# Recognition of an ArsR-type domain by a nanobody

The target is a bacterial protein containing an ArsR-type helix-turn-helix domain, and the binder is a 122-residue nanobody.

Target sequence: MIKSTAQQFPLSESQIALIARALADSRRFRILIQIGDSEQALPCAEVLKVHPVSAATVSHHTKELERAGLIATLREGKYASFMIQREVLHAYARQLMQI

Starting design: AVQLQASGGGFVQPGGSLRLSCAASGFTFSNYLMGWFRQAPGKEREFVSAISLTGRFTYYADSVKGRFTISRDNSKNTVYLQMNSLRAEDTATYYCAAYKPGRGEPDSFQYWGQGTQVTVSS

Here is the predicted structure of the unmutated complex.
């Protein structure tokens, strides 16, 4: 029998706290949604097109998402792109459901 | 000690295929997003492909979409890159790299392999 590929990735208390803080800001949550809607790594320029905030503000929000482990940042020279880390987000949601 | 050992490179004619492997040790492989990058002489390193912790989600550079397939086997601590329909512009040193989510610091990929050479020439 093929074992399920479901991630058994326990989140630490500190990572749970970082995720909770990262998700609490409405702008940052909308940025995460945009990154998650992309089938490819989403360029930072695309985030700037959608959200009426400065590049510094986008940088701050994406750094908070990365610190929480919700996204990974791909750098190619001067350009940054973002990939959602769905297994982390799903692990967080699953742990909440078990309270 | 962390090691990422890439292999499987070589010489191949245009249109040919190669399969790269990257064996990992010294860290919990299943907790890392894995990626492949490449660098040709005189050019900047560029992204090729990435695969999520469980292997369920994959990402590709536009230049390789439809020709390259990334996969991983967490029981063997190995990530693979199947390269089909190879072109001269795919000639480069290919590097595997590892990214751990939730380290608390905003960083790019943390661990890098030595690379394996791929040469596509008639």
């Amino acid at each position: 029998m093929i074992k399920s590929t479901a991630q058994q990735f326990p989140l630490s208390e500190s990572q749970i706290a970082l995720i909770a803080r990262a998700l609490a800001d409405s702008r940052r949550f909308r940025i995460l949604i945009q990154i998650g809607d992309s089938e490819q790594a989403l360029p930072c320029a695309e985030v700037l097109k959608v959200h009426p905030v400065s590049a510094a503000t986008v940088s701050h929000h994406t750094k908070e998402l990365e610190r929480a482990g919700l996204i990974a940042t791909l750098r190619e020279g001067k350009y940054a792109s973002f990939m959602i880390q769905r297994e982390v987000l799903h692990a967080y949601a699953r742990q909440l459901m078990q309270i | 000690a962390v090691q990422l050992q890439a292999s499987g490179g070589g010489f191949v004619q245009p249109g040919g295929s190669l399969r790269l492997s990257c064996a990992a040790s010294g860290f919990t492989f299943s907790n890392y997003l894995m990626g492949w990058f490449r660098q040709a002489p005189g050019k900047e390193r560029e992204f090729v492909s990435a695969i999520s912790l469980t292997g369920r989600f994959t990402y590709y550079a536009d230049s390789v979409k439809g020709r390259f397939t990334i996969s991983r086997d967490n029981s063997k601590n190995t990530v693979y890159l199947q390269m089909n329909s190879l072109r001269a512009e795919d000639t480069a040193t290919y590097y595997c790299a590892a990214y751990k989510p939730g380290r608390g610091e905003p960083d790019s990929f943390q661990y890098w392999g030595q690379g394996t050479q791929v040469t596509v020439s008639s």

All structures and changes in binding described here are computed predictions, not experimental observations.

The starting design lies across target strands and the neighbouring helices and loops. In its CDR2 loop, Ser52 and Thr54 hydrogen-bond to target Glu87, and Phe57 rests against target Arg86 and Glu87. Binder Tyr59 lies on target Gln40 and Met83 and hydrogen-bonds to the backbone of Ile84. Framework residues Phe37 and Phe47 cover target Leu74, while Tyr99 and the Asp107 backbone in CDR3 hydrogen-bond to target Glu66.

Each variant is made from and compared with the working design, the best so far. All mutations are in the binder.

## 1. F57Y+Y59D

The model's verdict on F57Y+Y59D is severely impaired binding. It finds no reliable pose, so the new CDR2 contacts are unknown. Position 57 only gains a hydroxyl, whereas position 59 trades the ring lying on target Gln40 and Met83 for a short, charged side chain. That seems the likelier cause, though the pair does not separate them. The starting design stays.

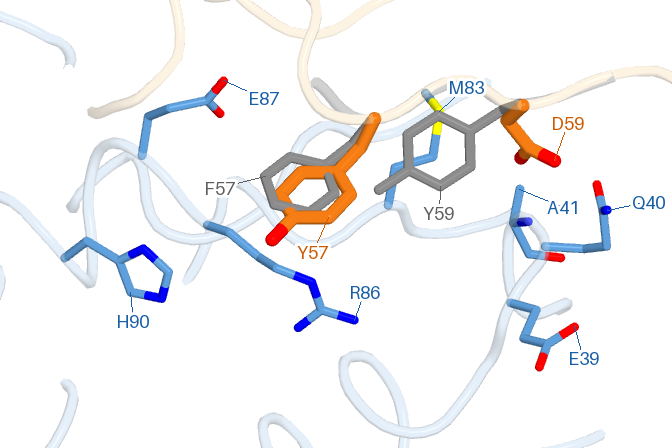
Y59D and F57Y laid onto the earlier pose near target Gln40, Met83, Arg86 and Glu87, with old side chains gray, new ones orange and target residues blue. Here and below, any dashes link polar atoms that lie close in one sampled model; a bond that most other predictions lack is treated as absent in the text.

## 2. T54A+F57H

The binder bearing T54A+F57H is predicted to hold the target about as well as the working design. Ala54 loses the side-chain hydrogen bond to target Glu87 but keeps the backbone bond and packing. His57 exchanges contact with target Glu87 for Ile84 and hydrogen-bonds to Arg86, while binder Tyr59 picks up target Ala41. Gains and losses may cancel, and neither mutation is kept.

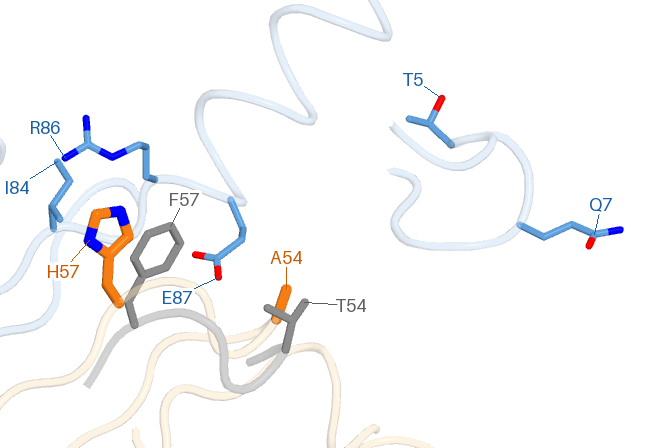
F57H and T54A with target Ile84, Arg86 and Glu87.

## 3. F57W

With F57W installed, the nanobody is expected to be a superior binder. Trp57 keeps the contacts with target Arg86 and Glu87 and also reaches His90, a turn further along the helix. The larger indole probably helps by covering more of this surface, since even charged residues offer methylene groups for a ring to rest on. F57W enters the working design.

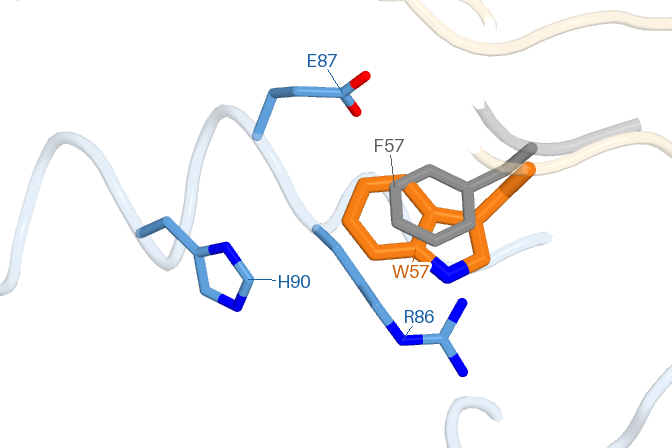
F57W with target Arg86, Glu87 and His90.

## 4. Y59V+G102L

Introducing Y59V+G102L is predicted to lower binding sharply, and no dependable complex emerges. Valine cannot reproduce the Tyr59 hydrogen bond to the backbone of target Ile84. In CDR3, Gly102 only grazes the target around Glu66, but leucine there adds bulk and restricts the backbone. Either change could be responsible, and both are dropped.

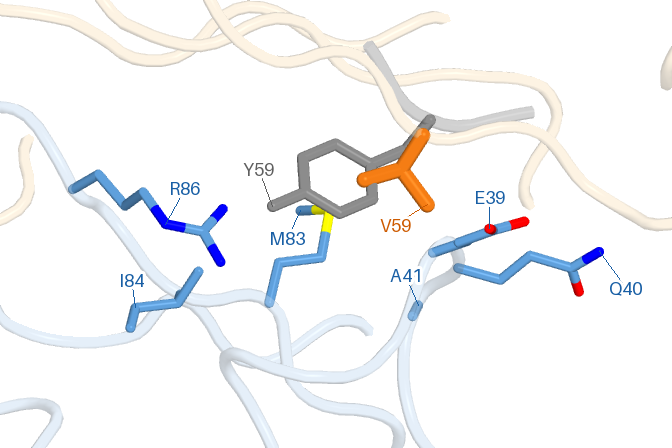
Y59V with target Gln40, Met83 and Ile84.

## 5. Y99F

For Y99F, the model returns greatly impaired binding, with no trustworthy pose. Binder Tyr99 lies against target Glu66 and Ala72, and the mutation removes only the hydroxyl that bonds to Glu66. One reading is that a bulky ring is poorly tolerated beside this carboxylate unless it brings a polar partner. The working design is unchanged.

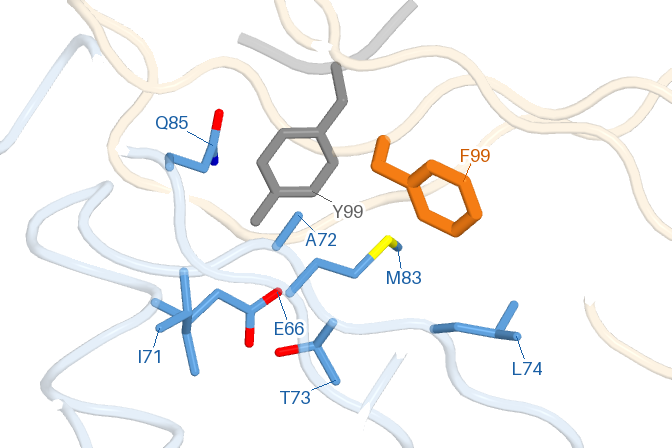
Y99F with target Glu66, Ala72 and Gln85.

## 6. L53K+Y59L

The binder bearing L53K+Y59L is computed to hold the target far worse than the working design and cannot be placed with confidence. Lysine puts a charge where Leu53 in CDR2 touches target Phe9 and Glu87. Leucine at 59 stays hydrophobic but lacks tyrosine's flat ring and hydroxyl. Their separate effects are unknown, and neither is carried forward.

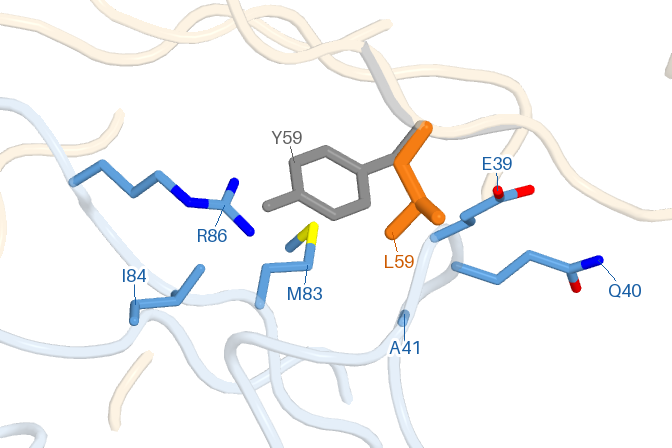
Y59L laid onto the earlier pose near target Gln40, Met83 and Ile84.

## 7. T54S+Y99N

With T54S+Y99N in place, the model predicts a better binder. Ser54 preserves threonine's hydrogen bonds and packing with target Glu87. Asn99 gives up target Glu66 and Ala72 and hydrogen-bonds to Gln85 instead. Elsewhere, binder Ala50, Pro101 and Ser108 gain contact with target Met83, Phe9 and Thr73, respectively.

The bond from position 99 to target Glu66 is therefore dispensable here. A smaller polar residue may let CDR3 settle in a way phenylalanine cannot, although T54S may also contribute. Both mutations are kept.

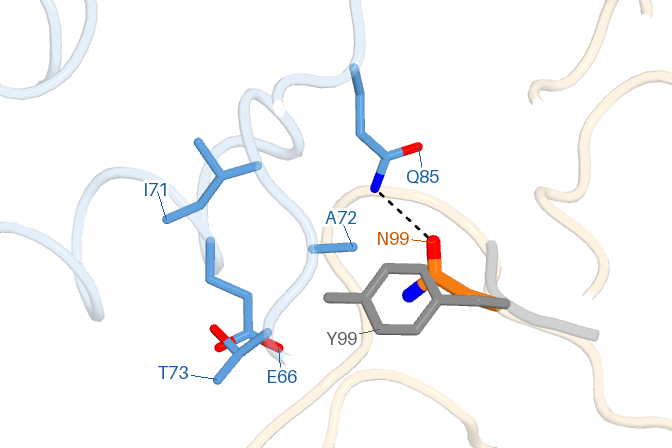
Y99N with target Glu66, Ala72 and Gln85.

## 8. S52A+N99S

Introducing S52A+N99S is expected to raise binding. Both positions surrender hydrogen bonds: Ala52 now only brushes target Glu87, and Ser99 leaves target Gln85 and scarcely reaches Ala72. Binder Ala50 also loses target Met83, and binder Pro101 loses target Phe9 and Val88.

In return, the backbones of binder Gly102 and Gly104 hydrogen-bond to target Glu66, and binder Asp107 settles against target Arg75. This reseating of CDR3 plausibly outweighs the losses, though neither mutation can be credited alone. Both join the working design.

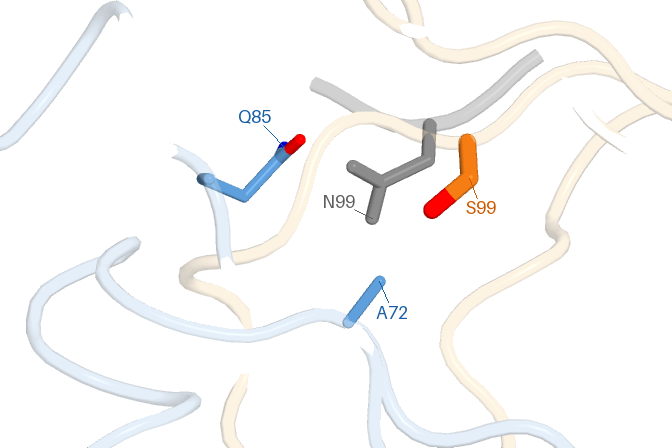
N99S with target Ala72 and Gln85.

## 9. G55K

The modelled result for G55K is severely impaired binding, without a credible pose. Gly55 in CDR2 makes only glancing contact with target Glu87, so the contacts do not explain the loss. The loop may need a backbone conformation that glycine adopts most easily. Glycine stays.

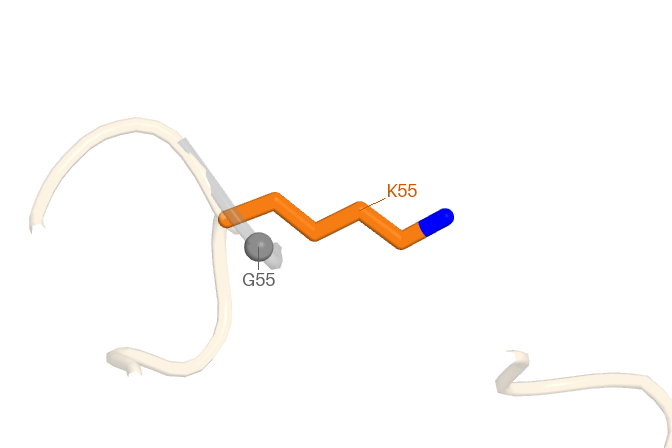
G55K laid onto the earlier pose, with no target residue near enough to draw.

## 10. G104W+F109M

The binder carrying G104W+F109M is predicted to grip the target far less well than the working design, and its placement is uncertain. Tryptophan may crowd the stretch of CDR3 where the Gly104 backbone bonds to target Glu66. Methionine replaces the Phe109 ring, which lies on target Leu74 and Met83, with a flexible chain. Either could do the damage, and the pair is discarded.

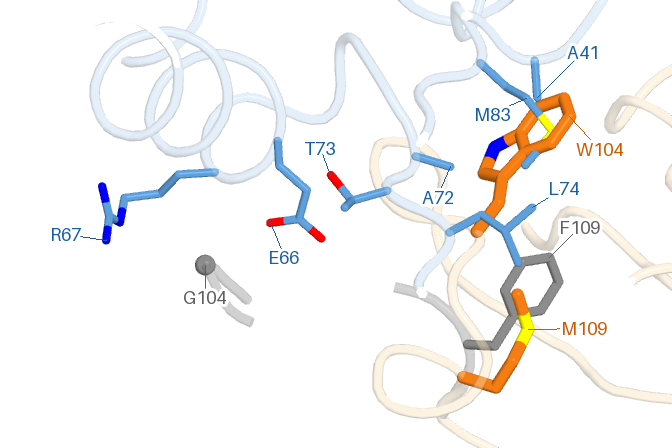
G104W and F109M laid onto the earlier pose near target Glu66, Arg67, Leu74 and Met83.

## 11. D107S

With D107S installed, the nanobody is expected to be a much inferior binder. Asp107 rests against target Arg75, whereas Ser107 merely skims target Glu66. Binder Gly102 also loses its main-chain pairing with target Glu66, and binder Phe109 comes off target Leu74. Aspartate, complementary in charge to arginine, may hold much of CDR3 in position. It is retained.

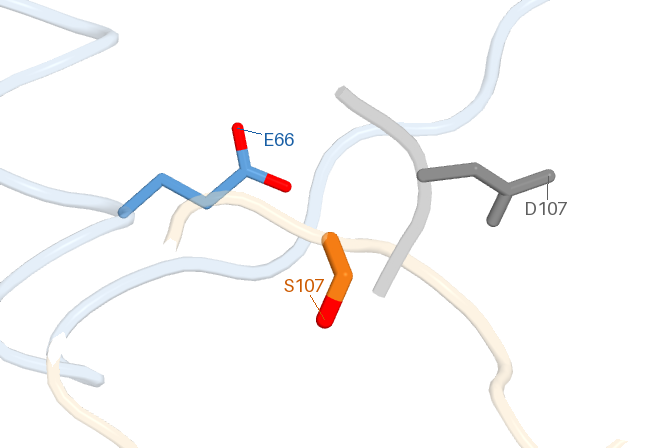
D107S near target Glu66, with the old binder laid onto the new pose.

## 12. W57R+D107E

Introducing W57R+D107E lowers computed binding steeply. Arg57 touches target Ile84 and bonds to the Ser38 backbone, but it abandons tryptophan's helix contacts and brings a positive charge close to target Arg86. Glu107 keeps its charge yet hardly meets target Arg75, suggesting that length matters too.

Despite new contacts elsewhere, backbone hydrogen bonds are lost from binder Leu53 to target Glu87 and from binder Gly102 and Gly104 to target Glu66. Both mutations may contribute, and neither is kept.

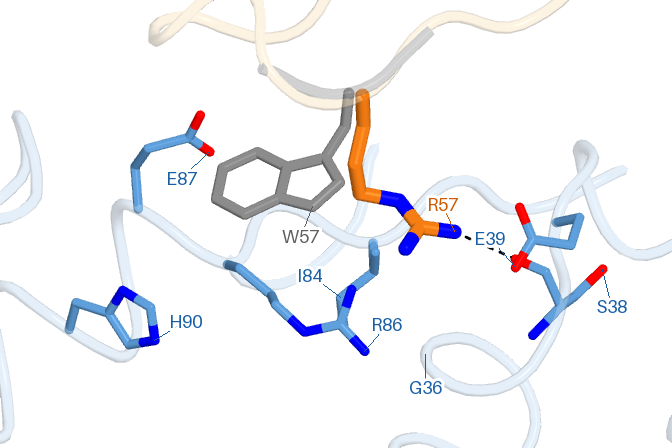
W57R with target Ser38, Ile84, Arg86 and His90.

## 13. A52Y

For A52Y, the model reports greatly impaired binding and offers no reliable pose. Binder Ala52 makes little contact with target Glu87, but that need not mean there is room to spare. Serine and alanine are both accommodated here, so tyrosine is probably too large. Alanine stays.

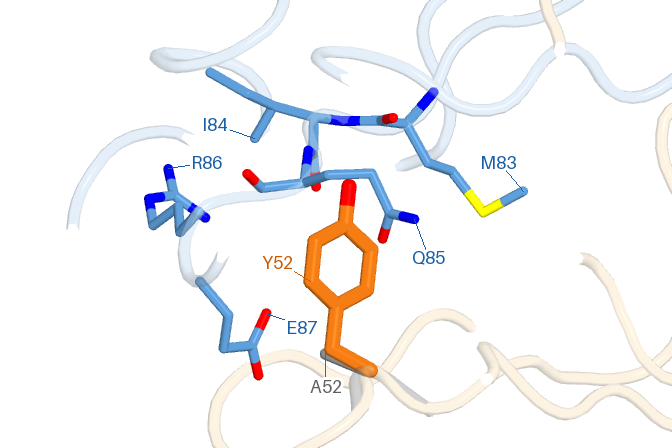
A52Y laid onto the earlier pose near target Met83, Gln85 and Glu87.

## 14. G102N

The binder bearing G102N is predicted to hold the target far worse than the working design. Asn102 touches and hydrogen-bonds to target Gln15. However, the backbone bonds from binder positions 102 and 104 to target Glu66 disappear, as does the contact of binder Asp107 with target Arg75. The new interaction apparently comes at the expense of the loop's overall fit, and the mutation is dropped.

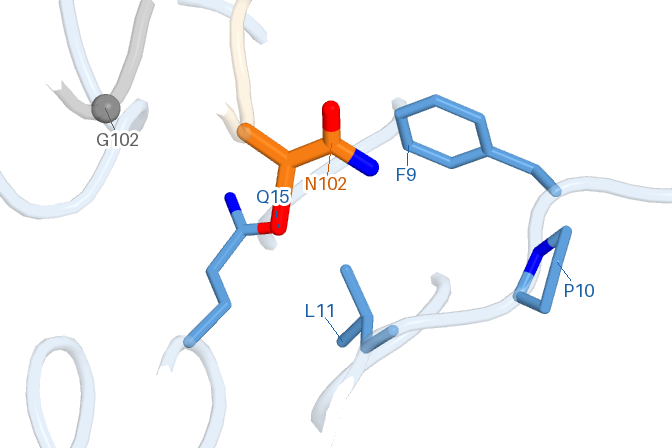
G102N near target Phe9 and Gln15, with the old binder laid onto the new pose.

## 15. Y59R+S108I

With Y59R+S108I in place, the model predicts a far poorer binder whose position is unresolved. Arginine replaces the Tyr59 ring on target Gln40 and Met83 with a flexible cation. Ser108 in CDR3 fits against target Ala72 and Thr73 and hydrogen-bonds to Glu66 and the Thr73 backbone; isoleucine removes its hydroxyl and adds branched bulk. Either loss might suffice, and the working design stands.

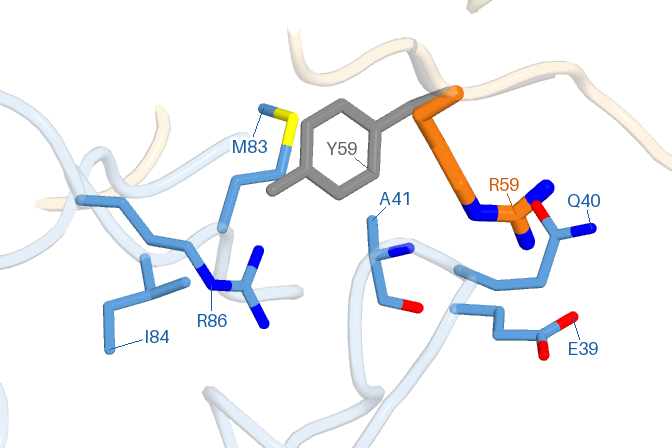
Y59R laid onto the earlier pose near target Gln40, Met83 and Ile84.

## 16. W57Y+E105S

Introducing W57Y+E105S is expected to lower binding. Tyr57 still lies on target Arg86 and Glu87 but falls short of His90, and binder Leu53 loses its backbone bond to target Glu87. In CDR3, Ser105 gains a backbone bond to target Glu66, which Glu105 only grazes, and binder Pro101 regains target Val88. The smaller ring plausibly costs more than these gains repay, though its effect is not isolated. Neither mutation is kept.

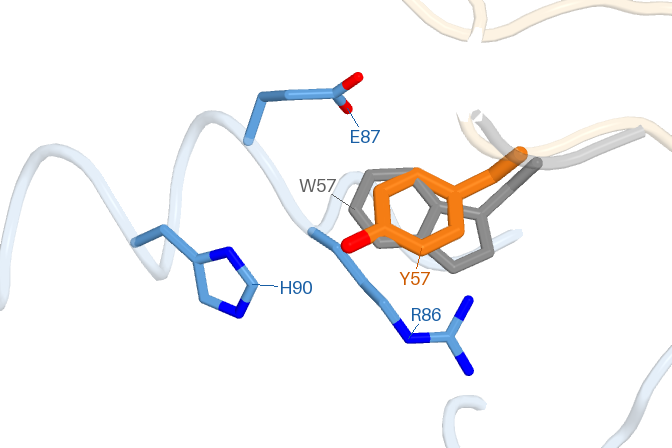
W57Y with target Arg86, Glu87 and His90.

## What the target asks of a binder

The best design overall is variant 8, which carries S52A+T54S+F57W+Y99S relative to the start. It is predicted to bind far better than the starting design, with a confidently modelled interface.

Final design: AVQLQASGGGFVQPGGSLRLSCAASGFTFSNYLMGWFRQAPGKEREFVSAIALSGRWTYYADSVKGRFTISRDNSKNTVYLQMNSLRAEDTATYYCAASKPGRGEPDSFQYWGQGTQVTVSS

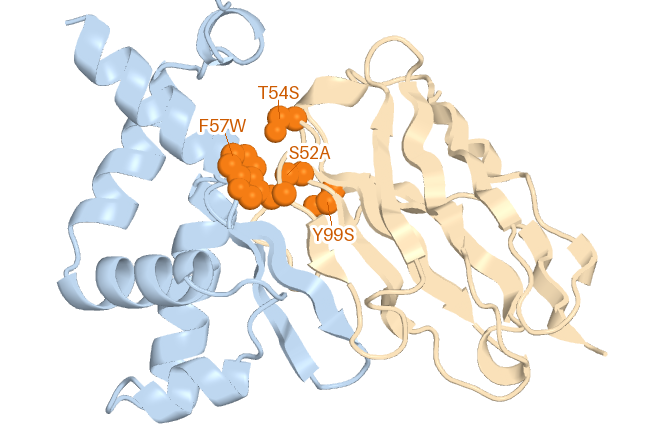
The whole final complex, with the target pale blue, the binder pale orange and the side chains that differ from the start as orange spheres.

In CDR2, the predictions favor tryptophan at 57, spanning target Arg86, Glu87 and His90, with Leu53 and a small hydroxyl-bearing residue at 54 engaging target Glu87. They also favor a small residue at 52, glycine at 55 and tyrosine at 59, although Tyr59 is only ever replaced alongside another mutation.

In CDR3, they favor a small polar residue at 99 and glycines at 102 and 104, whose backbones bond to target Glu66. Binder Asp107 meets target Arg75, and binder Ser108 pairs with the target strand at Thr73. The binder's Phe37, Phe47 and Phe109 form an aromatic cover over target Leu74. Support for positions 104, 108 and 109 comes from paired mutations, and for the framework from the modelled structure alone.

The predictions argue against bulk at 52, replacing these loop glycines, phenylalanine at 99, serine at 107 and, less certainly, positive charge beside target Arg86. They favor keeping the loops seated over adding any one side-chain hydrogen bond.